A binder for this site had to solve two chemical problems at once: covering exposed leucine, methionine and aromatic side chains, and accommodating the acidic residues around them. The target was inositol 1,4,5-triphosphate receptor associated 2-like, from Euteleosteomorpha, possibly a single domain of it.

Target sequence: MSDGNDVWESPGCGTRDEDRKDSSGFSEHELLDIMYNTCNTSSSGEVLASTIVQYLQTMTAQSPEQDRLAALRRLLDPDCQDPHVSRETFHATMREWIAQCSQDSSDVEGSHVSWPDSAKVPVNGLDFSCSQSKAASSENHQCSCDGKDLLGTVAELKHAHRKLSEQNSGLLRTVAQCEDVNLQLTLEITDLRAKLASAQRSAVRVRSLTEELEETRRAFKEAQERAARSQTSCTKLSNEVECLKVHIRRLEDKVT

The starting design, a 64-residue minibinder: MTLREAKRAAMRSIRKYARRLEEAAGSSDEEIERIARERNMQLVLDGLHILIAAERERRRRGRR

This is the structural model for those sequences.
């Protein structure tokens, strides 16, 4: 939200992700990646099949897809061994499961607005027969070709309407493509921000540990120096004792 | 749910959680993390609905 990325120019947003561009520029691969990354909280390895199923079970608790989670579990873990699922296996399995979810729905495509097919409207069915219109106000200034002038005008208007309708449909497709690119980029930005925040936290921790290591190293060096000074003092005293012993022995020898 | 509806629901969710996280900027780290986790769960559900709706639309076009 706080990113000002709405200053983008209008890129050619309708040309991305051609693998799956039926009516969306959305990369289905990217969506599946985001789903996998979200299920894999450790991010250091692969995800257990049971973890994936449990995550989806929680999320679909109030969605009709929950009824098909048993099928997903069989696809992910056919041998009941709770294997680790690779990213590639997740993608393939989820695509299969989504296809199953799509087949079994009673896909009541609502009644689409069927074109009232203006090309099939017979112009003779128009309700302005020349003799019924307010001919009184016009008083025959539009003489014997009055109906032909009106039919020509209607044809021109129908042609213009058709052209504008086609242009409008094209613009709506372009807007939908832009909305798809916008959603895709927004999801990517959200993912990158999360990764950046995690990396920043790790950098702070590394810096803190580095400082602690330096402090510990300094303390060890100081302790080493204290031990060396103490050892030197002990050596000096030892040497002094030995010198005194030699001196005493020498003095004892003179008495005899 | 149509593909267009699923995509718009996802955009609404993204905007909703961006706002919630912004409002929670002064809250504890635990509260912020909780909201972010809730957002991630909703995005997975939104993505699932988008993928299912896209597949249904492809099947409808393939039938014509």
């Amino acid at each position: 939200m706080s990113d000002g990325n709405d200053v983008w120019e209008s890129p050619g947003c309708g040309t991305r992700d051609e693998d799956r561009k039926d009516s969306s520029g959305f990369s289905e691969h990217e969506l599946l990646d985001i789903m996998y990354n979200t299920c894999n909280t450790s991010s250091s390895g692969e995800v257990l099949a049971s973890t994936i199923v449990q995550y989806l079970q929680t999320m679909t608790a109030q969605s009709p897809e929950q009824d098909r989670l048993a099928a997903l579990r069989r696809l992910l873990d056919p041998d009941c061994q709770d294997p680790h699922v690779s990213r590639e296996t997740f993608h393939a399995t989820m695509r299969e499961w989504i296809a199953q979810c799509s087949q079994d729905s009673s896909d009541v495509e609502g009644s689409h607005v069927s074109w009232p097919d203006s090309a099939k409207v017979p112009v003779n069915g128009l309700d302005f027969s020349c003799s019924q219109s307010k001919a009184a106000s016009s008083e025959n200034h539009q003489c014997s070709c009055d109906g032909k002038d009106l039919l020509g005008t209607v044809a021109e208007l129908k042609h213009a309407h058709r052209k504008l309708s086609e242009q409008n449909s094209g613009l709506l497709r372009t807007v939908a493509q832009c909305e798809d690119v916008n959603l895709q980029l927004t999801l990517e930005i959200t993912d990158l921000r999360a990764k950046l925040a995690s990396a920043q936290r790790s950098a702070v921790r590394v810096r803190s540990l580095t400082e602690e290591l330096e402090e510990t190293r300094r303390a060890f060096k100081e302790a080493q120096e204290r031990a060396a000074r103490s050892q030197t003092s002990c050596t000096k005293l030892s040497n002094e004792v030995e010198c005194l012993k030699v001196h005493i022995r020498r003095l004892e020898d003179k008495v005899t | 749910m149509t593909l267009r509806e699923a995509k718009r629901a996802a955009m609404r969710s993204i905007r909703k959680y961006a706002r919630r996280l912004e409002e929670a900027a002064g809250s504890s780290d635990e509260e912020i993390e909780r909201i972010a986790r809730e957002r991630n769960m909703q995005l997975v559900l939104d993505g699932l609905h988008i993928l299912i709706a896209a597949e249904r639309e492809r099947r409808r076009r393939g039938r014509r």

Every structure and binding outcome described here was predicted by computation, and none was measured.

The binder used two helices. On the first, Arg4, Lys7 and Arg8 formed salt bridges with target Glu179 and Asp180, while Met11 and Ile14 lay further along the same target helix. The second ran across a largely nonpolar surface that included target Leu31, Met35, Met59, Trp97 and Ile98. Each mutant was compared with the template, the best design up to that point.

Changing binder alanine 10 to phenylalanine made no appreciable difference to predicted complex formation. Alanine had only grazed target Leu183, whereas the ring rested against both Leu183 and Leu31. Binder Lys7 and Arg59 lost some packing, which may have offset the added burial. The starting design remained the template.

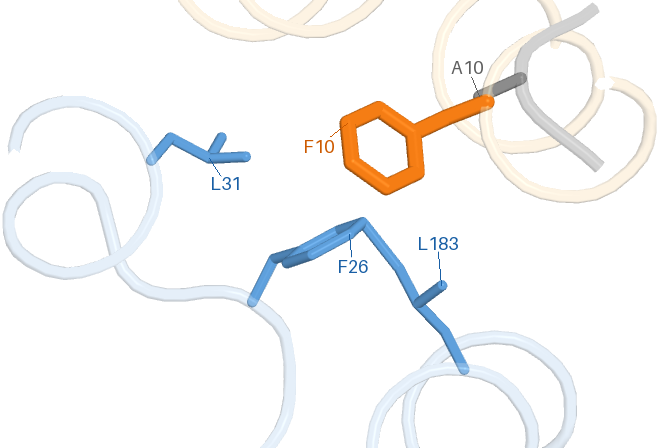
Binder alanine 10 (gray) to phenylalanine (orange), with target Phe26, Leu31 and Leu183 in blue. Here and below, any dashes link polar atoms that lie close in one sampled model; only those that persist from model to model count as bonds in the text.

When arginine 4 to histidine and leucine 48 to arginine were together set against the template, the template had a large predicted advantage. No reliable bound arrangement emerged. Binder Arg4 had paired with target Glu179, and Leu48 had lain against target Glu65 and Trp97. Burying a charge at position 48 was a plausible cost, but it could not be separated from the loss of Arg4.

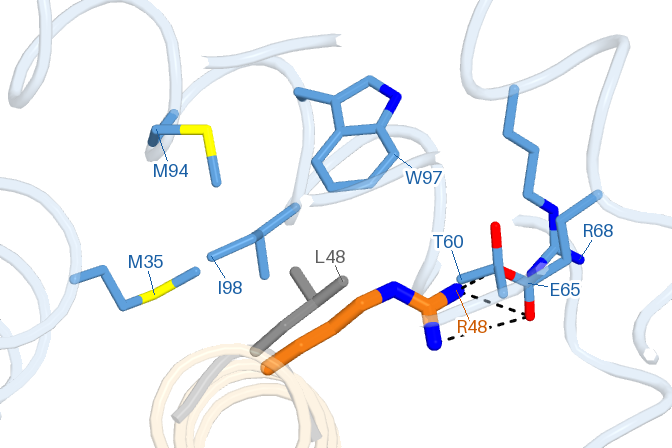
Leucine 48 to arginine, among target Met35, Glu65, Trp97 and Ile98.

Predicted binding with lysine 7 to phenylalanine worsened. Lysine had done two jobs, laying its carbon chain on target Leu183 and offering its charge to Asp180. The ring did neither and merely brushed target Glu179 and Asn182. The binder shifted, and its distant Arg58 lost a salt bridge to target Glu28.

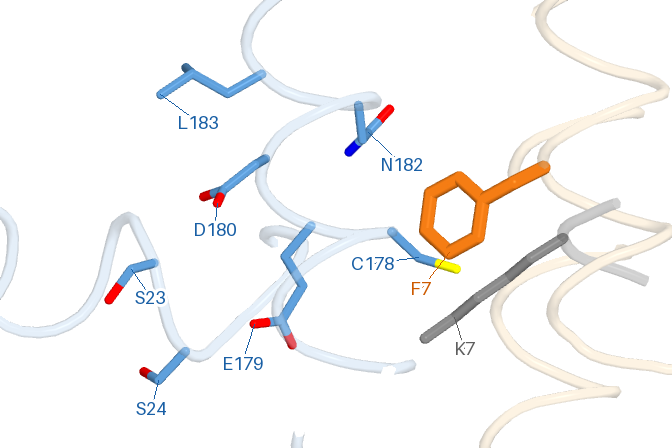
Lysine 7 to phenylalanine, near target Glu179, Asp180, Asn182 and Leu183.

For leucine 51 to tyrosine, the computed effect on binding was strongly unfavorable. This second-helix leucine had nestled among target Glu28, Leu31, Leu32 and Ile98, and the mutant could not be placed with confidence. The pocket probably had no room for a long, rigid ring ending in a hydroxyl.

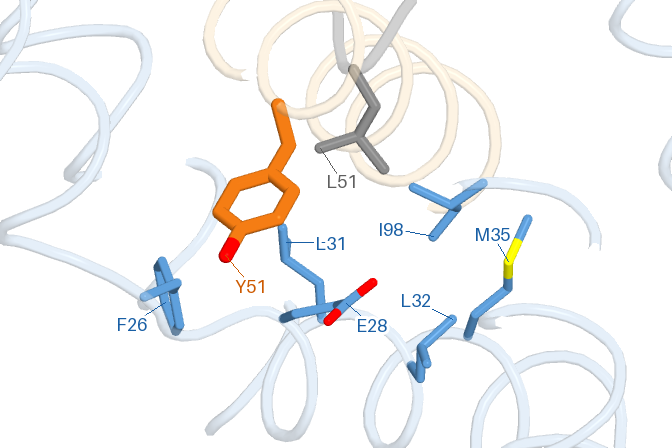
Leucine 51 to tyrosine, with target Glu28, Leu31, Leu32 and Ile98.

Alanine 10 to aspartate, combined with isoleucine 14 to aspartate, brought a large loss in predicted complex formation. Binder Ile14 had covered target Thr186 and Leu187, with Ala10 close to target Leu183, and no dependable complex remained. Carboxylates are costly to strip of water, so these leucines were probably poor neighbors for either aspartate.

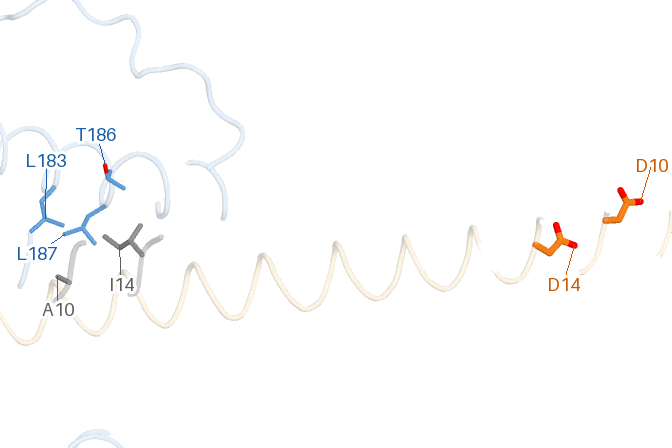
Alanine 10 and isoleucine 14 to aspartate, overlaid on the template's pose beside target Leu183, Thr186 and Leu187.

Between the template and a mutant carrying lysine 7 to valine and arginine 56 to valine, the predictions heavily favored the template. Binder Lys7 had paired with target Asp180, while Arg56 had hydrogen-bonded to the backbone of target Cys101. Valine can make neither interaction. Removing a polar anchor from each helix may explain why no convincing pose was found.

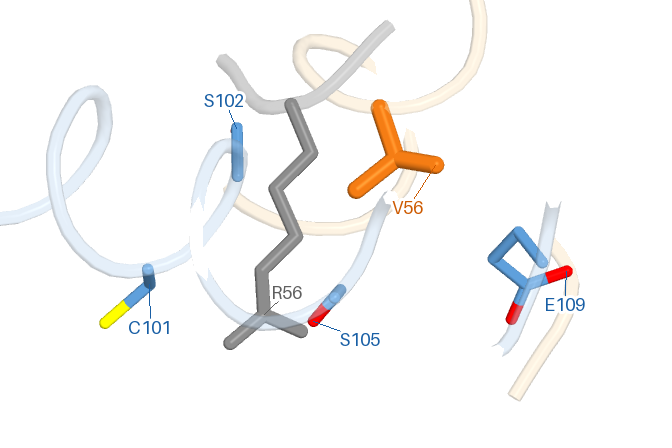
Arginine 56 to valine, near target Cys101, Ser102, Ser105 and Glu109.

With leucine 51 to glycine, modelled binding worsened sharply, and the binder's placement became uncertain. Glycine left nothing to fill the space between target Leu31, Leu32 and Ile98, and it also tends to destabilize helices. Taken with the tyrosine result, this suggested a pocket with a narrow size preference.

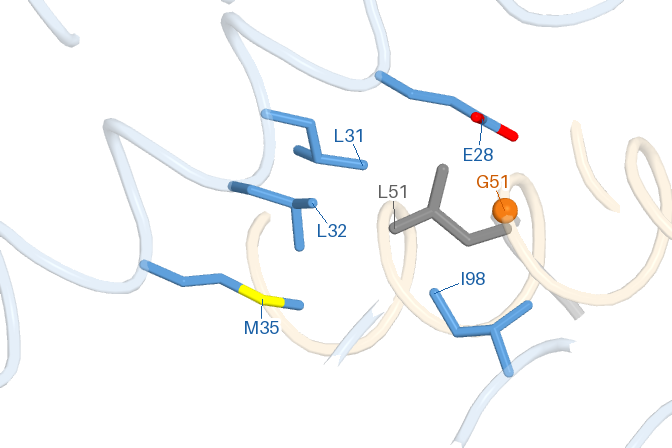
Leucine 51 to glycine, with target Leu31, Leu32, Met35 and Ile98.

The predicted effect of glycine 47 to alanine on binding was favorable. Glycine, on the second helix, had scarcely reached target Leu31. The added methyl met both Leu31 and Met35, and binder Leu48 gained contact with target Ile98. Filling a small gap and steadying the helix could both have contributed. This mutant became the template.

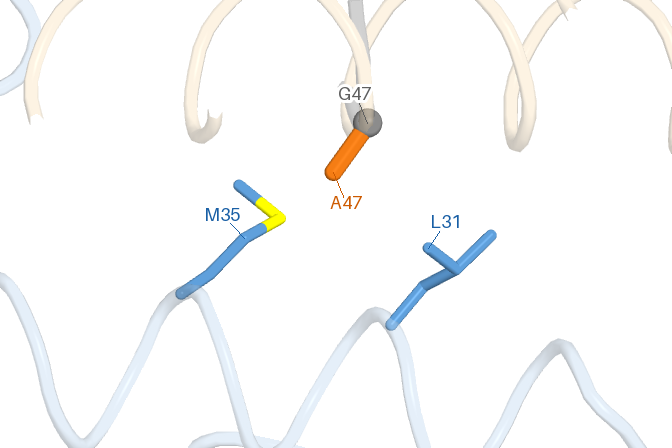
Glycine 47 to alanine, beside target Leu31 and Met35.

Mutating isoleucine 52 to arginine caused a large loss in computed complex formation. Isoleucine had sat against target Glu65, Ile98 and Cys101. The binder now lay in a different pose, with the arginine bound to target Glu28 and the backbone of Arg95. These polar bonds apparently could not make up for the original fit.

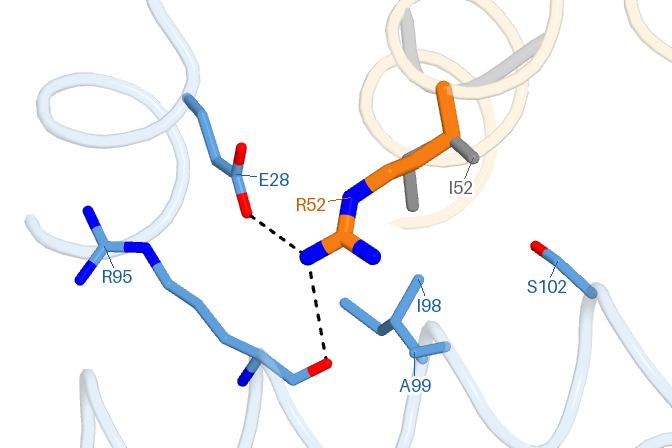
Isoleucine 52 to arginine, with the old binder overlaid on the new pose near target Glu28, Arg95 and Ile98.

Arginine 64 to lysine against the template was a predicted tie. Neither side chain, at the binder's C terminus, kept a lasting contact with the target. A salt bridge appeared between binder Glu22 and target Arg193 without evident benefit, and the mutation was not kept.

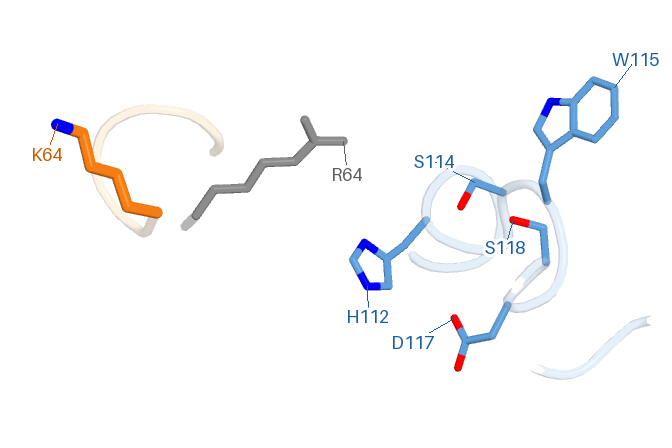
Arginine 64 to lysine, with target His112, Trp115 and Asp117.

Expected binding with glutamate 57 to asparagine held about level. This second-helix position had no consistent partner on the target before or after, which probably explained why its charge mattered little. The template stayed as it was.

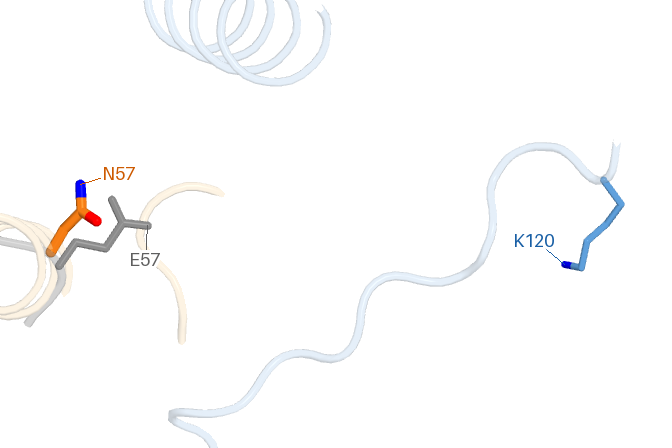
Glutamate 57 to asparagine, with target Lys120.

Valine 44 to alanine had a favorable effect on predicted binding. Valine had touched target Met35, Thr38, Tyr55 and Met59, and alanine kept all but Tyr55. Binder Leu45 now reached target Met59, and binder His49 hydrogen-bonded to target Glu65, although other contacts disappeared, including the salt bridge from binder Arg58. A smaller residue with a stronger helical preference may have let the helix seat better. The new template carried Ala44 and Ala47.

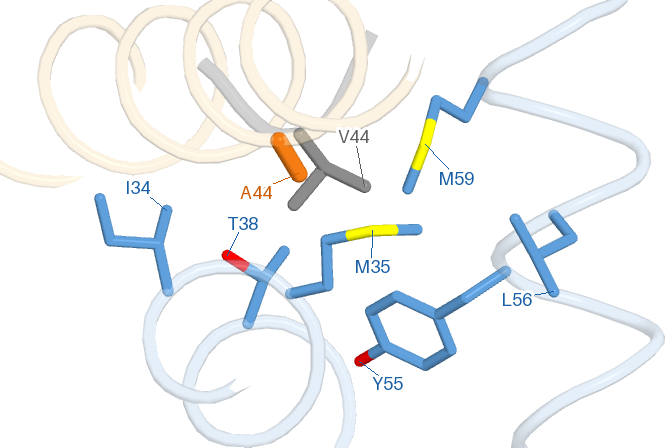
Valine 44 to alanine, among target Met35, Thr38, Tyr55 and Met59.

The consequence of lysine 7 to leucine with leucine 48 to phenylalanine was a loss in modelled complex formation. Binder Leu7 still met target Leu183 but could not pair with Asp180. Binder Phe48 kept target Met35 and Trp97, left Ile98, and spread toward Met59, Thr60 and Glu65 as the pose shifted. The missing charge, the added bulk or both could have been responsible.

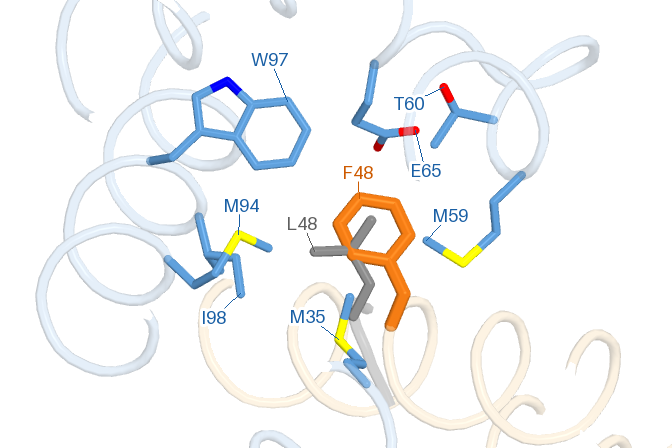
Leucine 48 to phenylalanine, among target Met35, Met59, Thr60, Glu65 and Trp97.

Compared with the template, alanine 10 to phenylalanine plus leucine 43 to tyrosine had the predicted advantage. Where alanine had hardly met target Leu183, Phe10 lay against target Phe26, Ile34, Leu183 and Leu187. Binder Tyr43 touched target Leu187, as leucine had, and binder Asp29 gained a salt bridge to target Arg205. Phe10 alone had been neutral in the starting design, so its broader packing here may have depended on Tyr43 or on the alanines at 44 and 47. Neither mutation could be credited separately, and both entered the template.

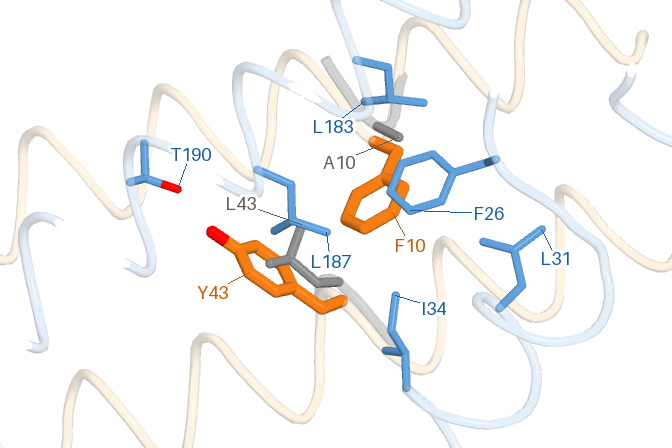
Alanine 10 to phenylalanine and leucine 43 to tyrosine, with target Phe26, Ile34, Leu183 and Leu187.

Computed binding with leucine 51 to valine worsened greatly. Valine retained target Glu28, Leu31 and Ile98 but fell short of Leu32, and binder Arg60 lost its salt bridge to target Glu109. Being nonpolar was apparently not enough, as the pocket seemed to require leucine's reach and shape.

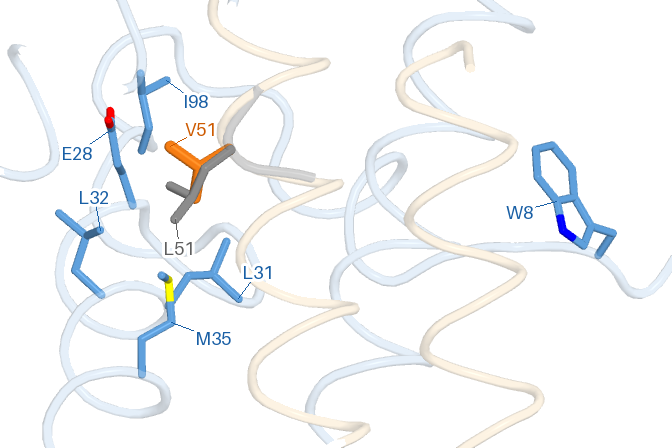
Leucine 51 to valine, with target Glu28, Leu31, Leu32 and Ile98.

For arginine 8 to serine with alanine 54 to glycine, the predicted effect on binding was essentially null. Serine gave up the salt bridge to target Glu179, and binder position 54 had no stable contact in either form. The bridge seemed dispensable, perhaps because binder Arg4 engaged the same glutamate. Neither mutation was carried forward.

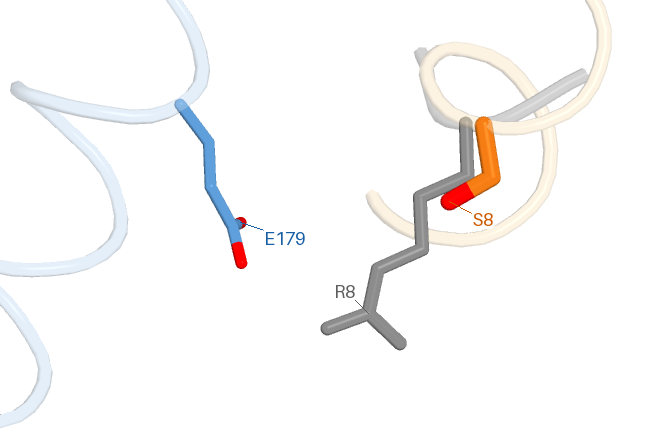
Arginine 8 to serine, with target Glu179.

Returning alanine 44 to valine while changing alanine 47 to tyrosine produced a large loss in predicted complex formation. Binder Tyr47 reached target Phe26 as well as Leu31, but the pose shifted. Binder positions 40 and 44 lost target Thr38, and Phe10 lost target Ile34. Since valine had been accommodated earlier, crowding by the ring was a likely contributor, though it was not tested alone.

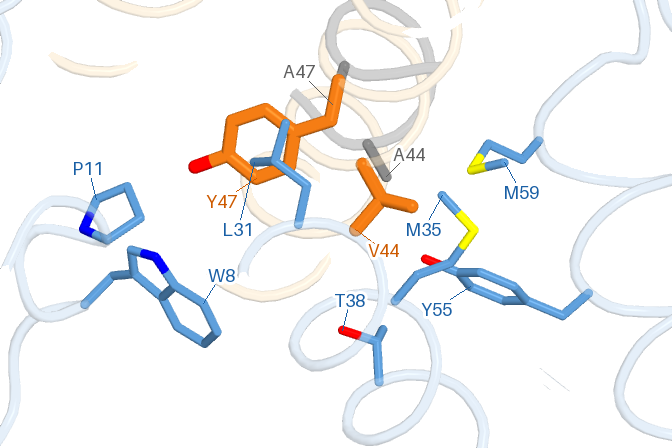
Alanine 44 to valine and alanine 47 to tyrosine, near target Leu31, Met35, Thr38 and Met59.

Weighing leucine 48 to glutamate plus isoleucine 52 to lysine against the template gave the template a wide predicted lead. The original pair had covered target Met35, Glu65, Trp97 and Ile98, and the mutant had no trustworthy bound position. As with the earlier arginines at these positions, charged groups probably suited this mostly nonpolar patch poorly.

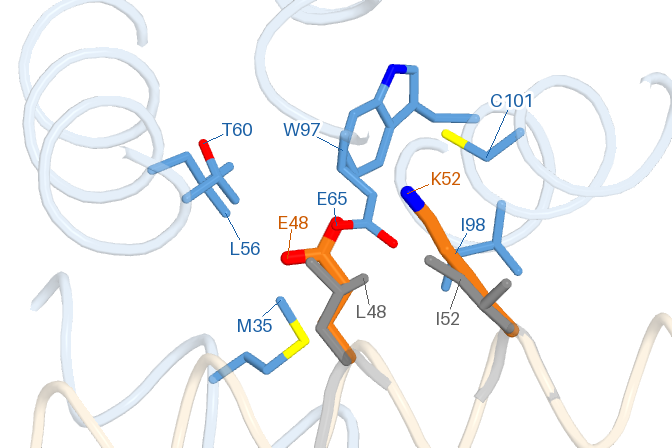
Leucine 48 to glutamate and isoleucine 52 to lysine, overlaid on the template's pose near target Met35, Glu65, Trp97 and Ile98.

The best design overall combined alanine 10 to phenylalanine, leucine 43 to tyrosine, valine 44 to alanine and glycine 47 to alanine. Its predicted binding was far better than that of the start, and its interface was modelled with confidence.

Final sequence: MTLREAKRAFMRSIRKYARRLEEAAGSSDEEIERIARERNMQYALDALHILIAAERERRRRGRR

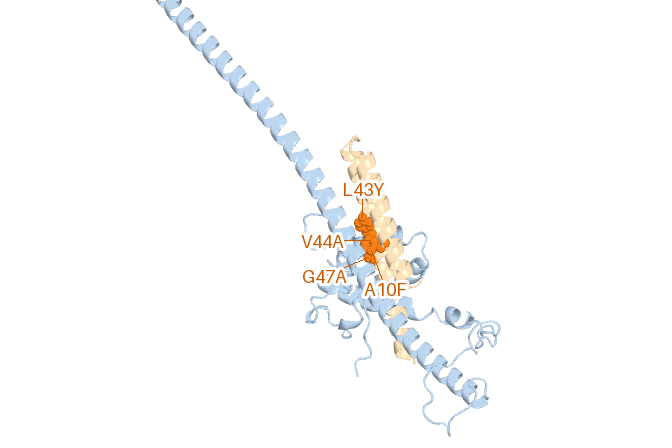
The final complex, with the target pale blue, the binder pale orange and the side chains that differ from the start as orange spheres.

The predictions favored a closely fitted nonpolar face on the binder's second helix. Leu51 belonged among target Leu31, Leu32 and Ile98, where tyrosine, valine and glycine all fared far worse. Binder Leu48 and Ile52 covered the patch around target Trp97 and Ile98. Positions 44 and 47 did best with alanine, reached by shrinking one residue and enlarging the other, so fit seemed to matter more than bulk.

On the binder's first helix, the predictions favored nonpolar residues along target Leu183 and Leu187: Ile14, and Phe10 in the company of Tyr43 from the second helix. At the margins, the best design kept Lys7 paired with target Asp180 and Arg56 bonded to the backbone of target Cys101, while binder positions 8, 54, 57 and 64 tolerated the changes tried. The predictions argued against charges on the nonpolar face, uncharged replacements for Lys7, and large rings at 47, 48 or 51, although several of these warnings rested on paired mutations.